Substitutions in a minibinder against a Corynebacterium excisionase-family protein

The target, an excisionase-family DNA binding domain-containing protein from Corynebacterium: MNTTLSAAHLGEAERGELSKLSQIAELPKVKEVLTFLSNAADGDVLYTVPAKPLSTTEAADLLGVSRSFVNKLIREGDLDCAMVGSHKRIPHSAITQFMAERETARKLFAEARSNHSKNENAALNELMDLM

The starting design, an 85-residue minibinder with three helices: SLLSMFKNLKKELIELEPSIKFYVSKGLFDKEDIETALKGTKEDIEVVDEMIELVKNNEKGKKNLKVPKEMKKILKRRKKYAESQ

Folding the sequences together gives this model.
Amino acid sequence: MNTTLSAAHLGEAERGELSKLSQIAELPKVKEVLTFLSNAADGDVLYTVPAKPLSTTEAADLLGVSRSFVNKLIREGDLDCAMVGSHKRIPHSAITQFMAERETARKLFAEARSNHSKNENAALNELMDLM
Amino acid sequence: SLLSMFKNLKKELIELEPSIKFYVSKGLFDKEDIETALKGTKEDIEVVDEMIELVKNNEKGKKNLKVPKEMKKILKRRKKYAESQ
Repeated sequence: MNTTLSAAHLGEAERGELSKLSQIAELPKVKEVLTFLSNAADGDVLYTVPAKPLSTTEAADLLGVSRSFVNKLIREGDLDCAMVGSHKRIPHSAITQFMAERETARKLFAEARSNHSKNENAALNELMDLM
Repeated sequence: SLLSMFKNLKKELIELEPSIKFYVSKGLFDKEDIETALKGTKEDIEVVDEMIELVKNNEKGKKNLKVPKEMKKILKRRKKYAESQ
């Protein structure tokens, strides 16, 4: 089951159609969802997270990481889990929090790289003007 | 100042390792990408250090300053790009 969708594939036509549908939808929650989708930024990742707690295998599959990495996250306190008998169960809220933090980290890293490139260009241009 | 600009670039590169560790802890950084990123960052720091010395020597009025090899490559690529516009 696909639990993520990239907004990079939603072009102007798709966003326009979603916007039109949001205007004629009668149920407030449906309107809200359609509006949310129509306004997703290019490069945004749209995802669903199952409401029931996940096994470590299910969490690994959803997060796109190894099961051993999930166990490492739990061990280090970076991902909450509960025990149901002898089985680790990862609540919905832990998954959504981890995904949000991961997205923030990705954006921060990309911004840092972009700012460095811009600062590098400014320094090189200043050097060339001096020479 | 030009010297402060290059010193800031070095600071940004040095701070990259903590950012990579944070990113890896969030499961977003491919292990192969880590090795490549750290190697590239080390090489960039070496170039910036050479540029810092070049600017310091220029401010002291020294002549016959040598532009680092990697900086010459960067300037050559930028000139070629500008000519293709």

The site lay along the target's helical C-terminal region. In the starting design, binder Leu2, Met5, Phe6, Leu9, Glu12 and Leu13 in helix 1 followed the target from His116 to Leu127. The end of that helix and the following loop covered target Glu101 to Phe109, while helix 3 touched target Asn121 and Leu124. All structures here were computed, so every effect on binding is a prediction and not a measurement. Each variant was made from, and compared with, the best design so far.

1. With Lys26Gly and Leu28Ala, the binder was predicted to bind about as tightly as before, and the starting design stayed. The shortened residues gave up a salt bridge to target Glu101 and packing on Ala105 and Arg106. The binder shifted, bringing its Leu16 against target Arg113 and its Ser19 and Ile20 against target Phe109, which may have compensated.

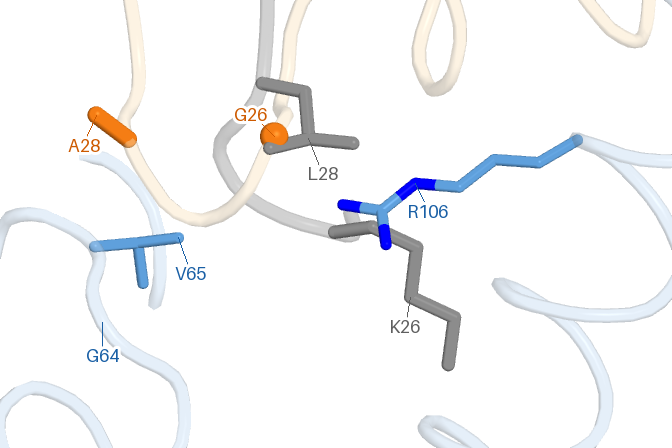
Lys26Gly and Leu28Ala near target Gly64, Val65 and Arg106, with the old binder laid onto the new pose (old side chains gray, new ones orange, target residues blue). In every panel, a dashed line is a polar contact in that particular model; a bond that most other predictions lack is treated as absent in the text.

2. Glu12Arg with Leu16Phe was predicted to bind far more weakly and was dropped. Binder Glu12 had hydrogen-bonded to target His116 and Asn119, while binder Leu16 had only grazed target Arg113. The variant could not be placed reliably; either the charge reversal or the bulky ring might have been responsible.

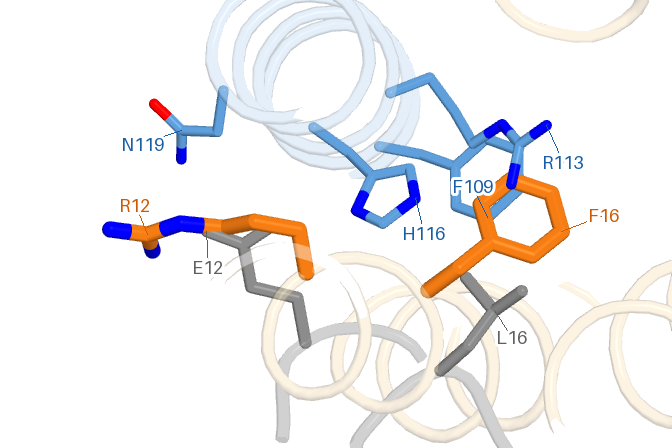
Glu12Arg and Leu16Phe laid onto the earlier pose, with target Phe109, Arg113, His116 and Asn119.

3. Leu9Thr with Leu16Phe also gave much weaker predicted binding and was discarded. Binder Leu9 had rested on target His116, Asn119 and Glu120, which a small, polar threonine would probably cover less well. No dependable pose emerged, and the recurring Leu16Phe was equally suspect.

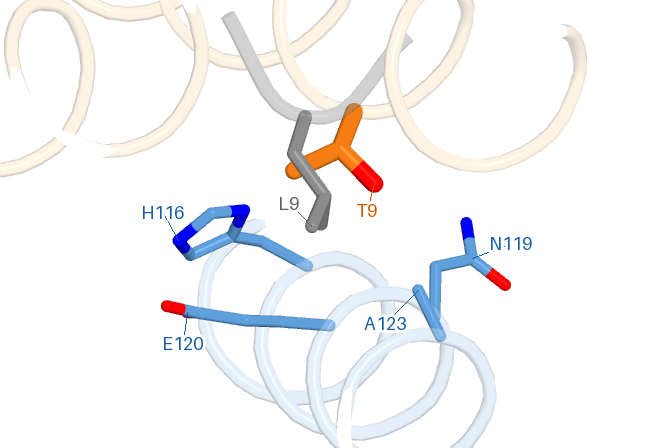
Leu9Thr with target His116, Asn119, Glu120 and Ala123.

4. The variant carrying Phe6Trp and Asn64Lys was predicted to bind more tightly and became the best design so far. The larger ring kept target Ala123 and also reached Leu124, and binder Leu65 and Val67 gained packing on target Leu127 and Met131. Binder position 64 made no lasting contact before or after, so tryptophan seemed the likelier contributor, although it was not tested alone.

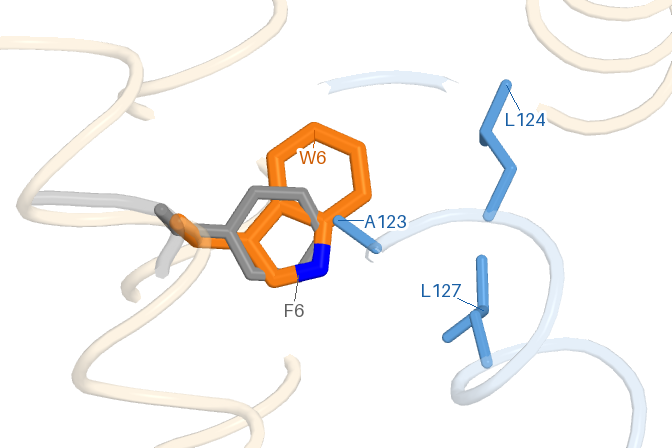
Phe6Trp with target Ala123, Leu124 and Leu127.

5. Met5Lys, Phe29Ile, Glu50Leu and Arg78Gln together weakened predicted binding sharply and were not kept. Binder Met5 had lain against target Ala122, Ala123 and Glu126, binder Phe29 had met target Phe109, and binder Arg78 had formed a salt bridge with target Glu120. Binder Glu50 had no regular partner on the target. Without a trustworthy pose, the cause remained open.

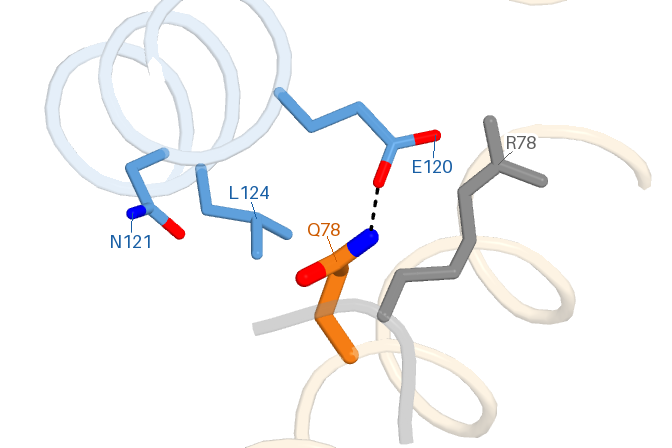
Arg78Gln with target Glu120, Asn121 and Leu124.

6. With Met5Lys, Leu75Ile, Arg78Gln and Ala82Val, the design was predicted to bind more tightly, and all four were carried forward. Binder Lys5 traded packing for a salt bridge to target Glu126, and binder Gln78 replaced the salt bridge to target Glu120 with a hydrogen bond. Binder position 75 moved from target Leu124 to Leu127, Met128 and Met131. Valine reached target Ser117, Glu120, Asn121 and Leu124, where alanine had met only Asn121. Broader packing by helix 3 plausibly helped.

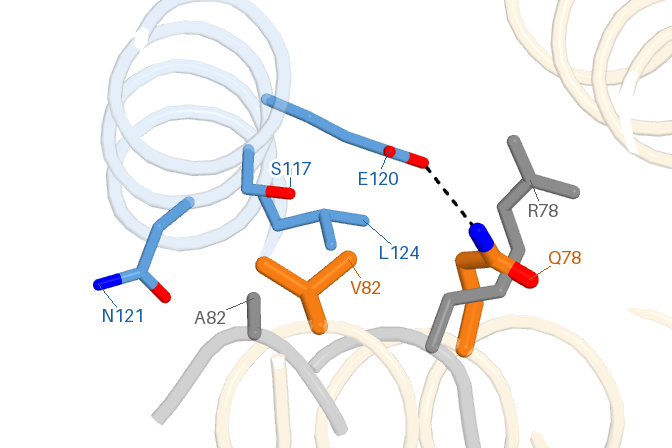
Ala82Val and Arg78Gln with target Ser117, Glu120, Asn121 and Leu124.

7. Leu2Phe with Glu83Ser was predicted to bind much more weakly and was set aside. Binder Leu2 had sat against target Glu126 and Leu127, whereas binder Glu83 had hardly reached target Asn121. A rigid ring may have fitted poorly, but the modeled placement was too uncertain to tell.

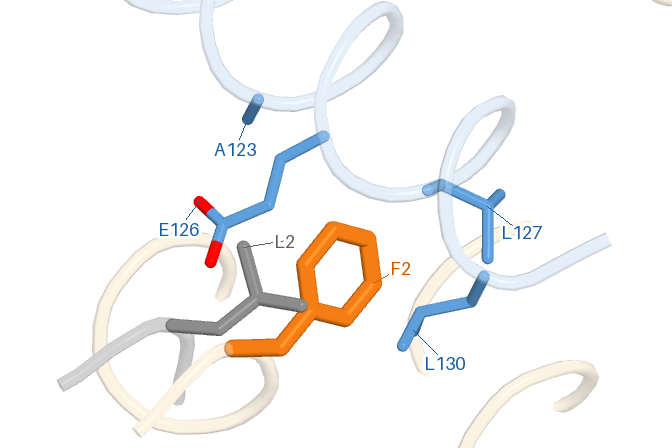
Leu2Phe with target Ala123, Glu126, Leu127 and Leu130.

8. Trp6Leu, Leu28Ile and Val82His led to weaker predicted binding and were rejected. Binder Leu6 only brushed target Ala123, where tryptophan had also covered Glu120, Leu124 and Leu127, and binder His82 held none of valine's contacts. Binder Ile28 exchanged target Phe98 for Arg106. Lost packing around target Leu124 was a likely explanation.

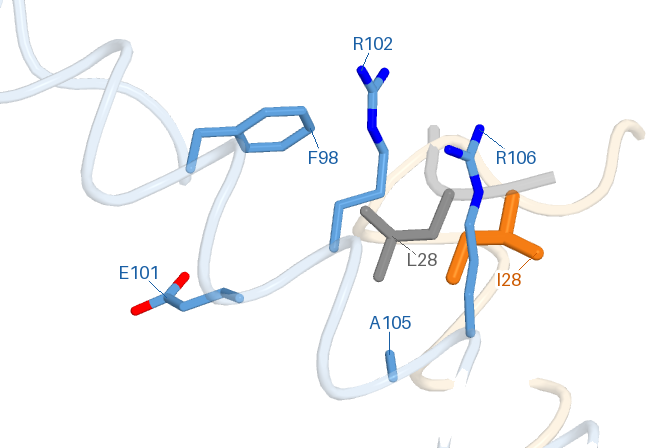
Leu28Ile with target Phe98, Glu101, Arg102, Ala105 and Arg106.

9. Combining Glu12Tyr, Phe29Gln, Leu65Ile and Lys79Trp gave a variant predicted to bind far more weakly, which was dropped. Binder Glu12 had hydrogen-bonded to target His116 and Asn119, and binder Lys79 to target Asn121 and Asn125. Binder Phe29 and Leu65 had touched target Phe109 and Leu130, respectively. No reliable pose showed which contacts survived.

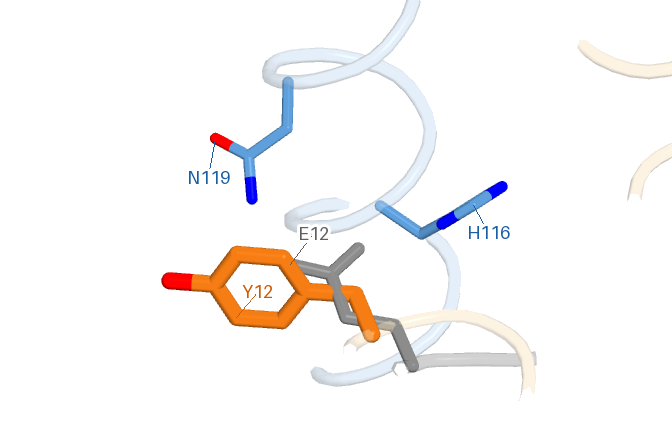
Glu12Tyr laid onto the earlier pose, with target His116 and Asn119.

10. Lys26Tyr with Phe29Ile was predicted to bind more weakly and was not retained. Tyrosine exchanged a salt bridge to target Asp78 for packing on Phe98, Glu101, Arg102 and Ala105. Binder Ile29 lost target Phe109, and binder Trp6 lost target Glu120 and Leu127. The new packing apparently did not repay these losses.

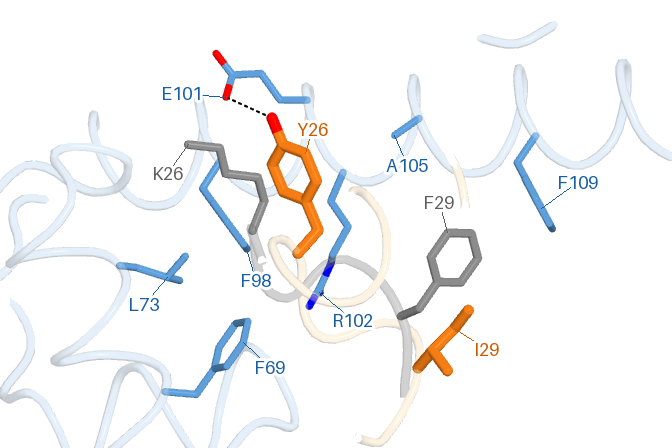
Lys26Tyr and Phe29Ile with target Phe98, Glu101, Arg102, Ala105 and Phe109.

11. Leu16Ile, Ile20Gly and Phe29Ile tightened predicted binding, giving a new best design so far. Binder Ile16 kept target Phe109 and Arg113, while binder Gly20 nearly lost contact with target Phe109. This time binder Ile29 held target Phe109 and added Ala105 and Arg106. Removing the side chain at binder position 20 may have made room that the isoleucine lacked in variants 5 and 10.

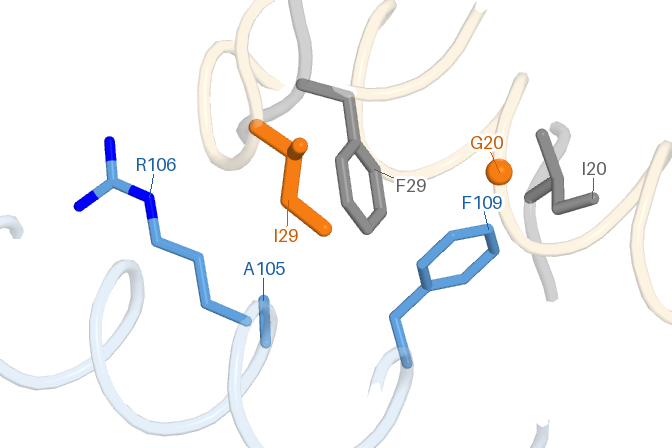
Phe29Ile and Ile20Gly with target Ala105, Arg106 and Phe109.

12. With Lys5Met and Glu50Leu, the binder was predicted to bind more weakly, so neither was kept. Methionine lost the salt bridge to target Glu126, and binder Glu12 lost its hydrogen bonds. Binder position 50 stayed off the interface, though an indirect effect of removing its charge could not be excluded.

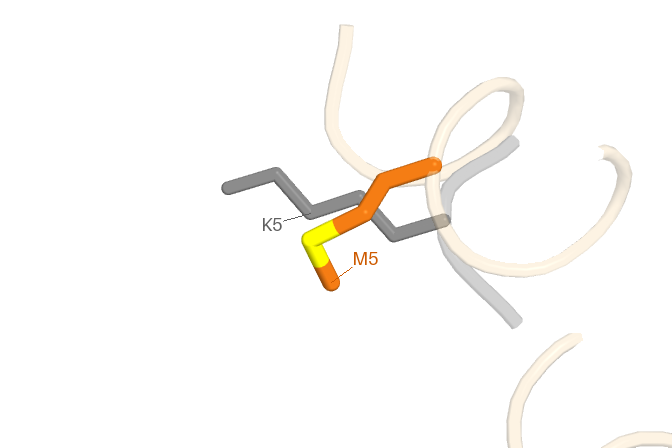
Lys5Met, with the old binder laid onto the new pose and no target residue near enough to draw.

13. Ile16Leu with Asp44Phe was predicted to bind far more weakly and was discarded. Leucine still met target Phe109 and Arg113. Phenylalanine lay against target Glu120, where aspartate had skimmed target Arg113. Binder Trp6 lost target Glu120, and hydrogen bonds to target Arg102 and Arg113 disappeared, suggesting that the ring unsettled the wider interface.

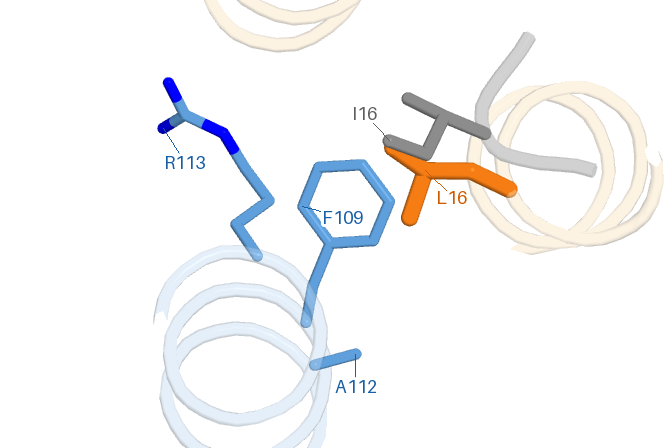
Ile16Leu with target Phe109, Ala112 and Arg113.

14. Glu12Thr, Ile16Asp, Lys26Ile and Val82Gln greatly weakened predicted binding and were dropped. The variant had no convincing pose. It had replaced the binder's hydrogen-bonding Glu12 and its Lys26, which had paired with target Glu76 and Asp78. It also put polar groups where nonpolar ones had covered target Phe109 and Leu124. Any of these could have been costly.

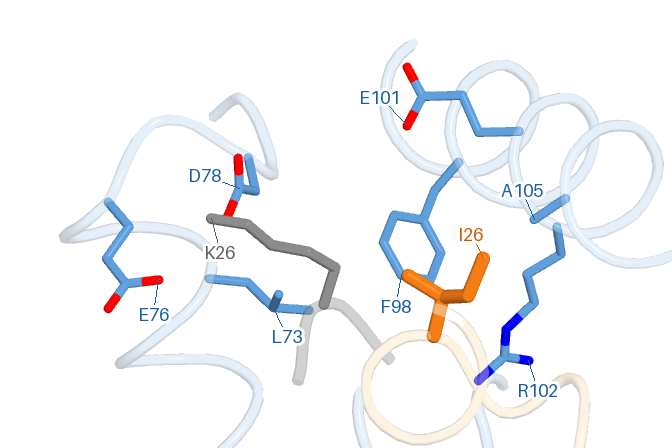
Lys26Ile laid onto the earlier pose, with target Leu73, Glu76, Asp78, Phe98 and Glu101.

15. Trp6Phe with Gln78His left predicted binding essentially unchanged and was not adopted. Phenylalanine lost target Glu120 but still covered Ala123, Leu124 and Leu127. Histidine kept the hydrogen bond to target Glu120 without glutamine's packing. Both seemed to preserve the main role of their position.

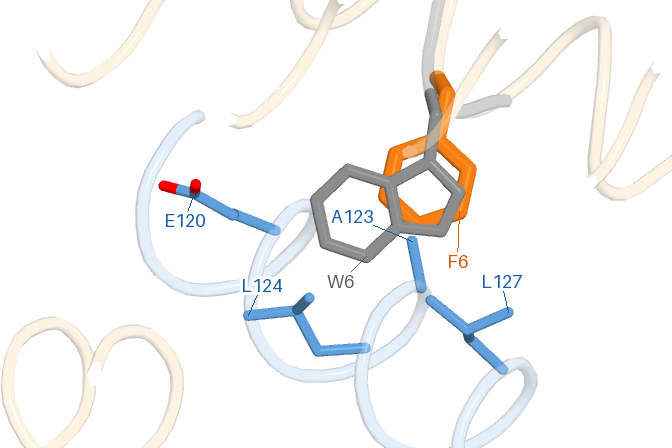
Trp6Phe with target Glu120, Ala123, Leu124 and Leu127.

16. The variant with Gly40Gln and Met51Ile was predicted to bind more tightly and became the best design so far. In helix 2, glutamine supplied a hydrogen bond to target Arg113 where glycine had made no steady contact. Isoleucine settled against target Leu127, which methionine had scarcely reached. Either contact could have contributed, as could new packing of binder Leu38 on target Phe109.

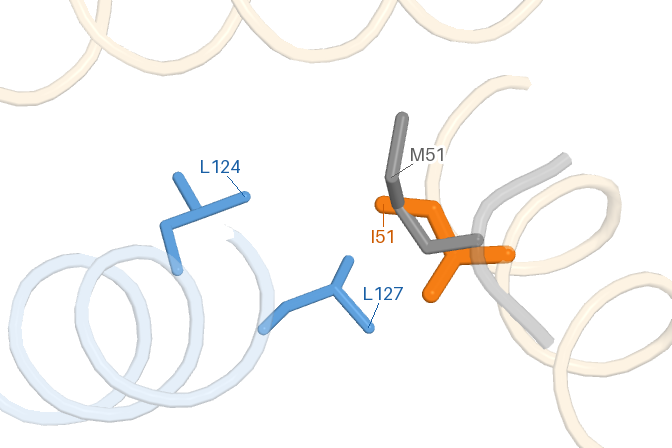
Met51Ile with target Leu124 and Leu127.

17. Leu2Met, Leu9Ile, Ile29Val and Gln40Arg made predicted binding much weaker and were rejected. Methionine kept target Glu126, but binder Ile9 lost target His116 and Asn119, and the shorter binder Val29 lost target Phe109. Binder Arg40 gave up the hydrogen bond to target Arg113, perhaps because the like charges repelled.

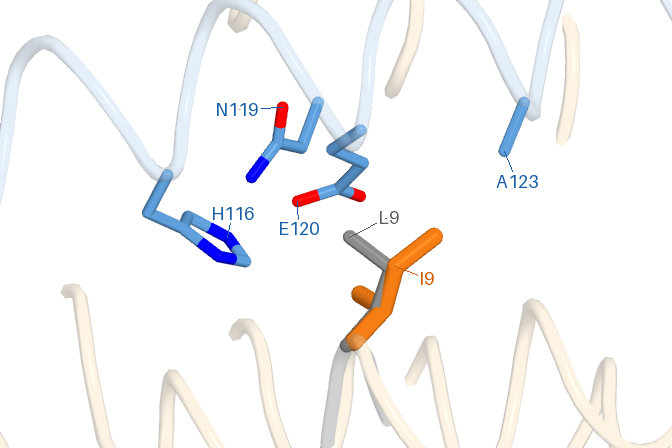
Leu9Ile with target His116, Asn119, Glu120 and Ala123.

The best design overall was variant 16, which accumulated the substitutions of variants 4, 6, 11 and 16 and was predicted to bind far more tightly than the starting design.

Its sequence: SLLSKWKNLKKELIEIEPSGKFYVSKGLIDKEDIETALKQTKEDIEVVDEIIELVKNNEKGKKKLKVPKEMKKIIKRQKKYVESQ

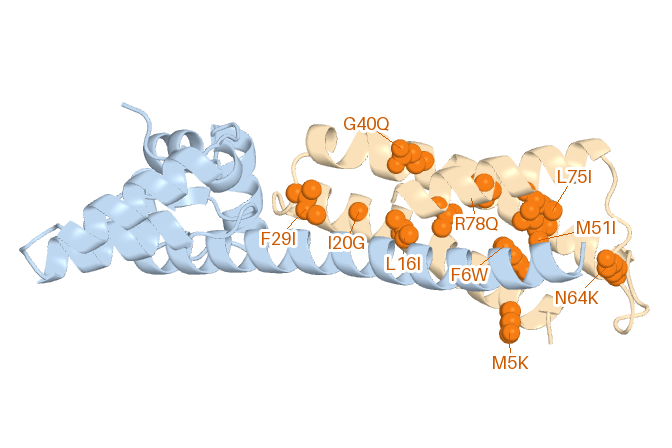
The final complex, with the target pale blue, the binder pale orange and side chains that differ from the start as orange spheres.

The predictions favored nonpolar cover on two target patches. Around target Ala105 and Phe109, this came from binder Ile16, Leu28 and Ile29, with Ile29 favored only alongside Gly20 and Ile16. Along target Ala123 to Met131, it came from an aromatic ring at binder position 6, isoleucines at 51 and 75, and valine at 82. Between the patches, leucine was preferred at binder position 9.

They also favored matched polar partners: binder Lys5 for target Glu126, binder Glu12 for target His116 and Asn119, and binder Lys26 for target Glu76 and Asp78. Further hydrogen bonds joined binder Gln40 to target Arg113, binder Gln78 to target Glu120, and binder Lys79 to target Asn121 and Asn125.

The predictions disfavored variants that replaced binder Leu2, Leu9, Glu12 or Glu50, or that placed phenylalanine at 16 or 44, aspartate at 16, arginine at 40 or a larger polar residue at 82. Because every variant combined substitutions, these preferences for single positions remain inferences.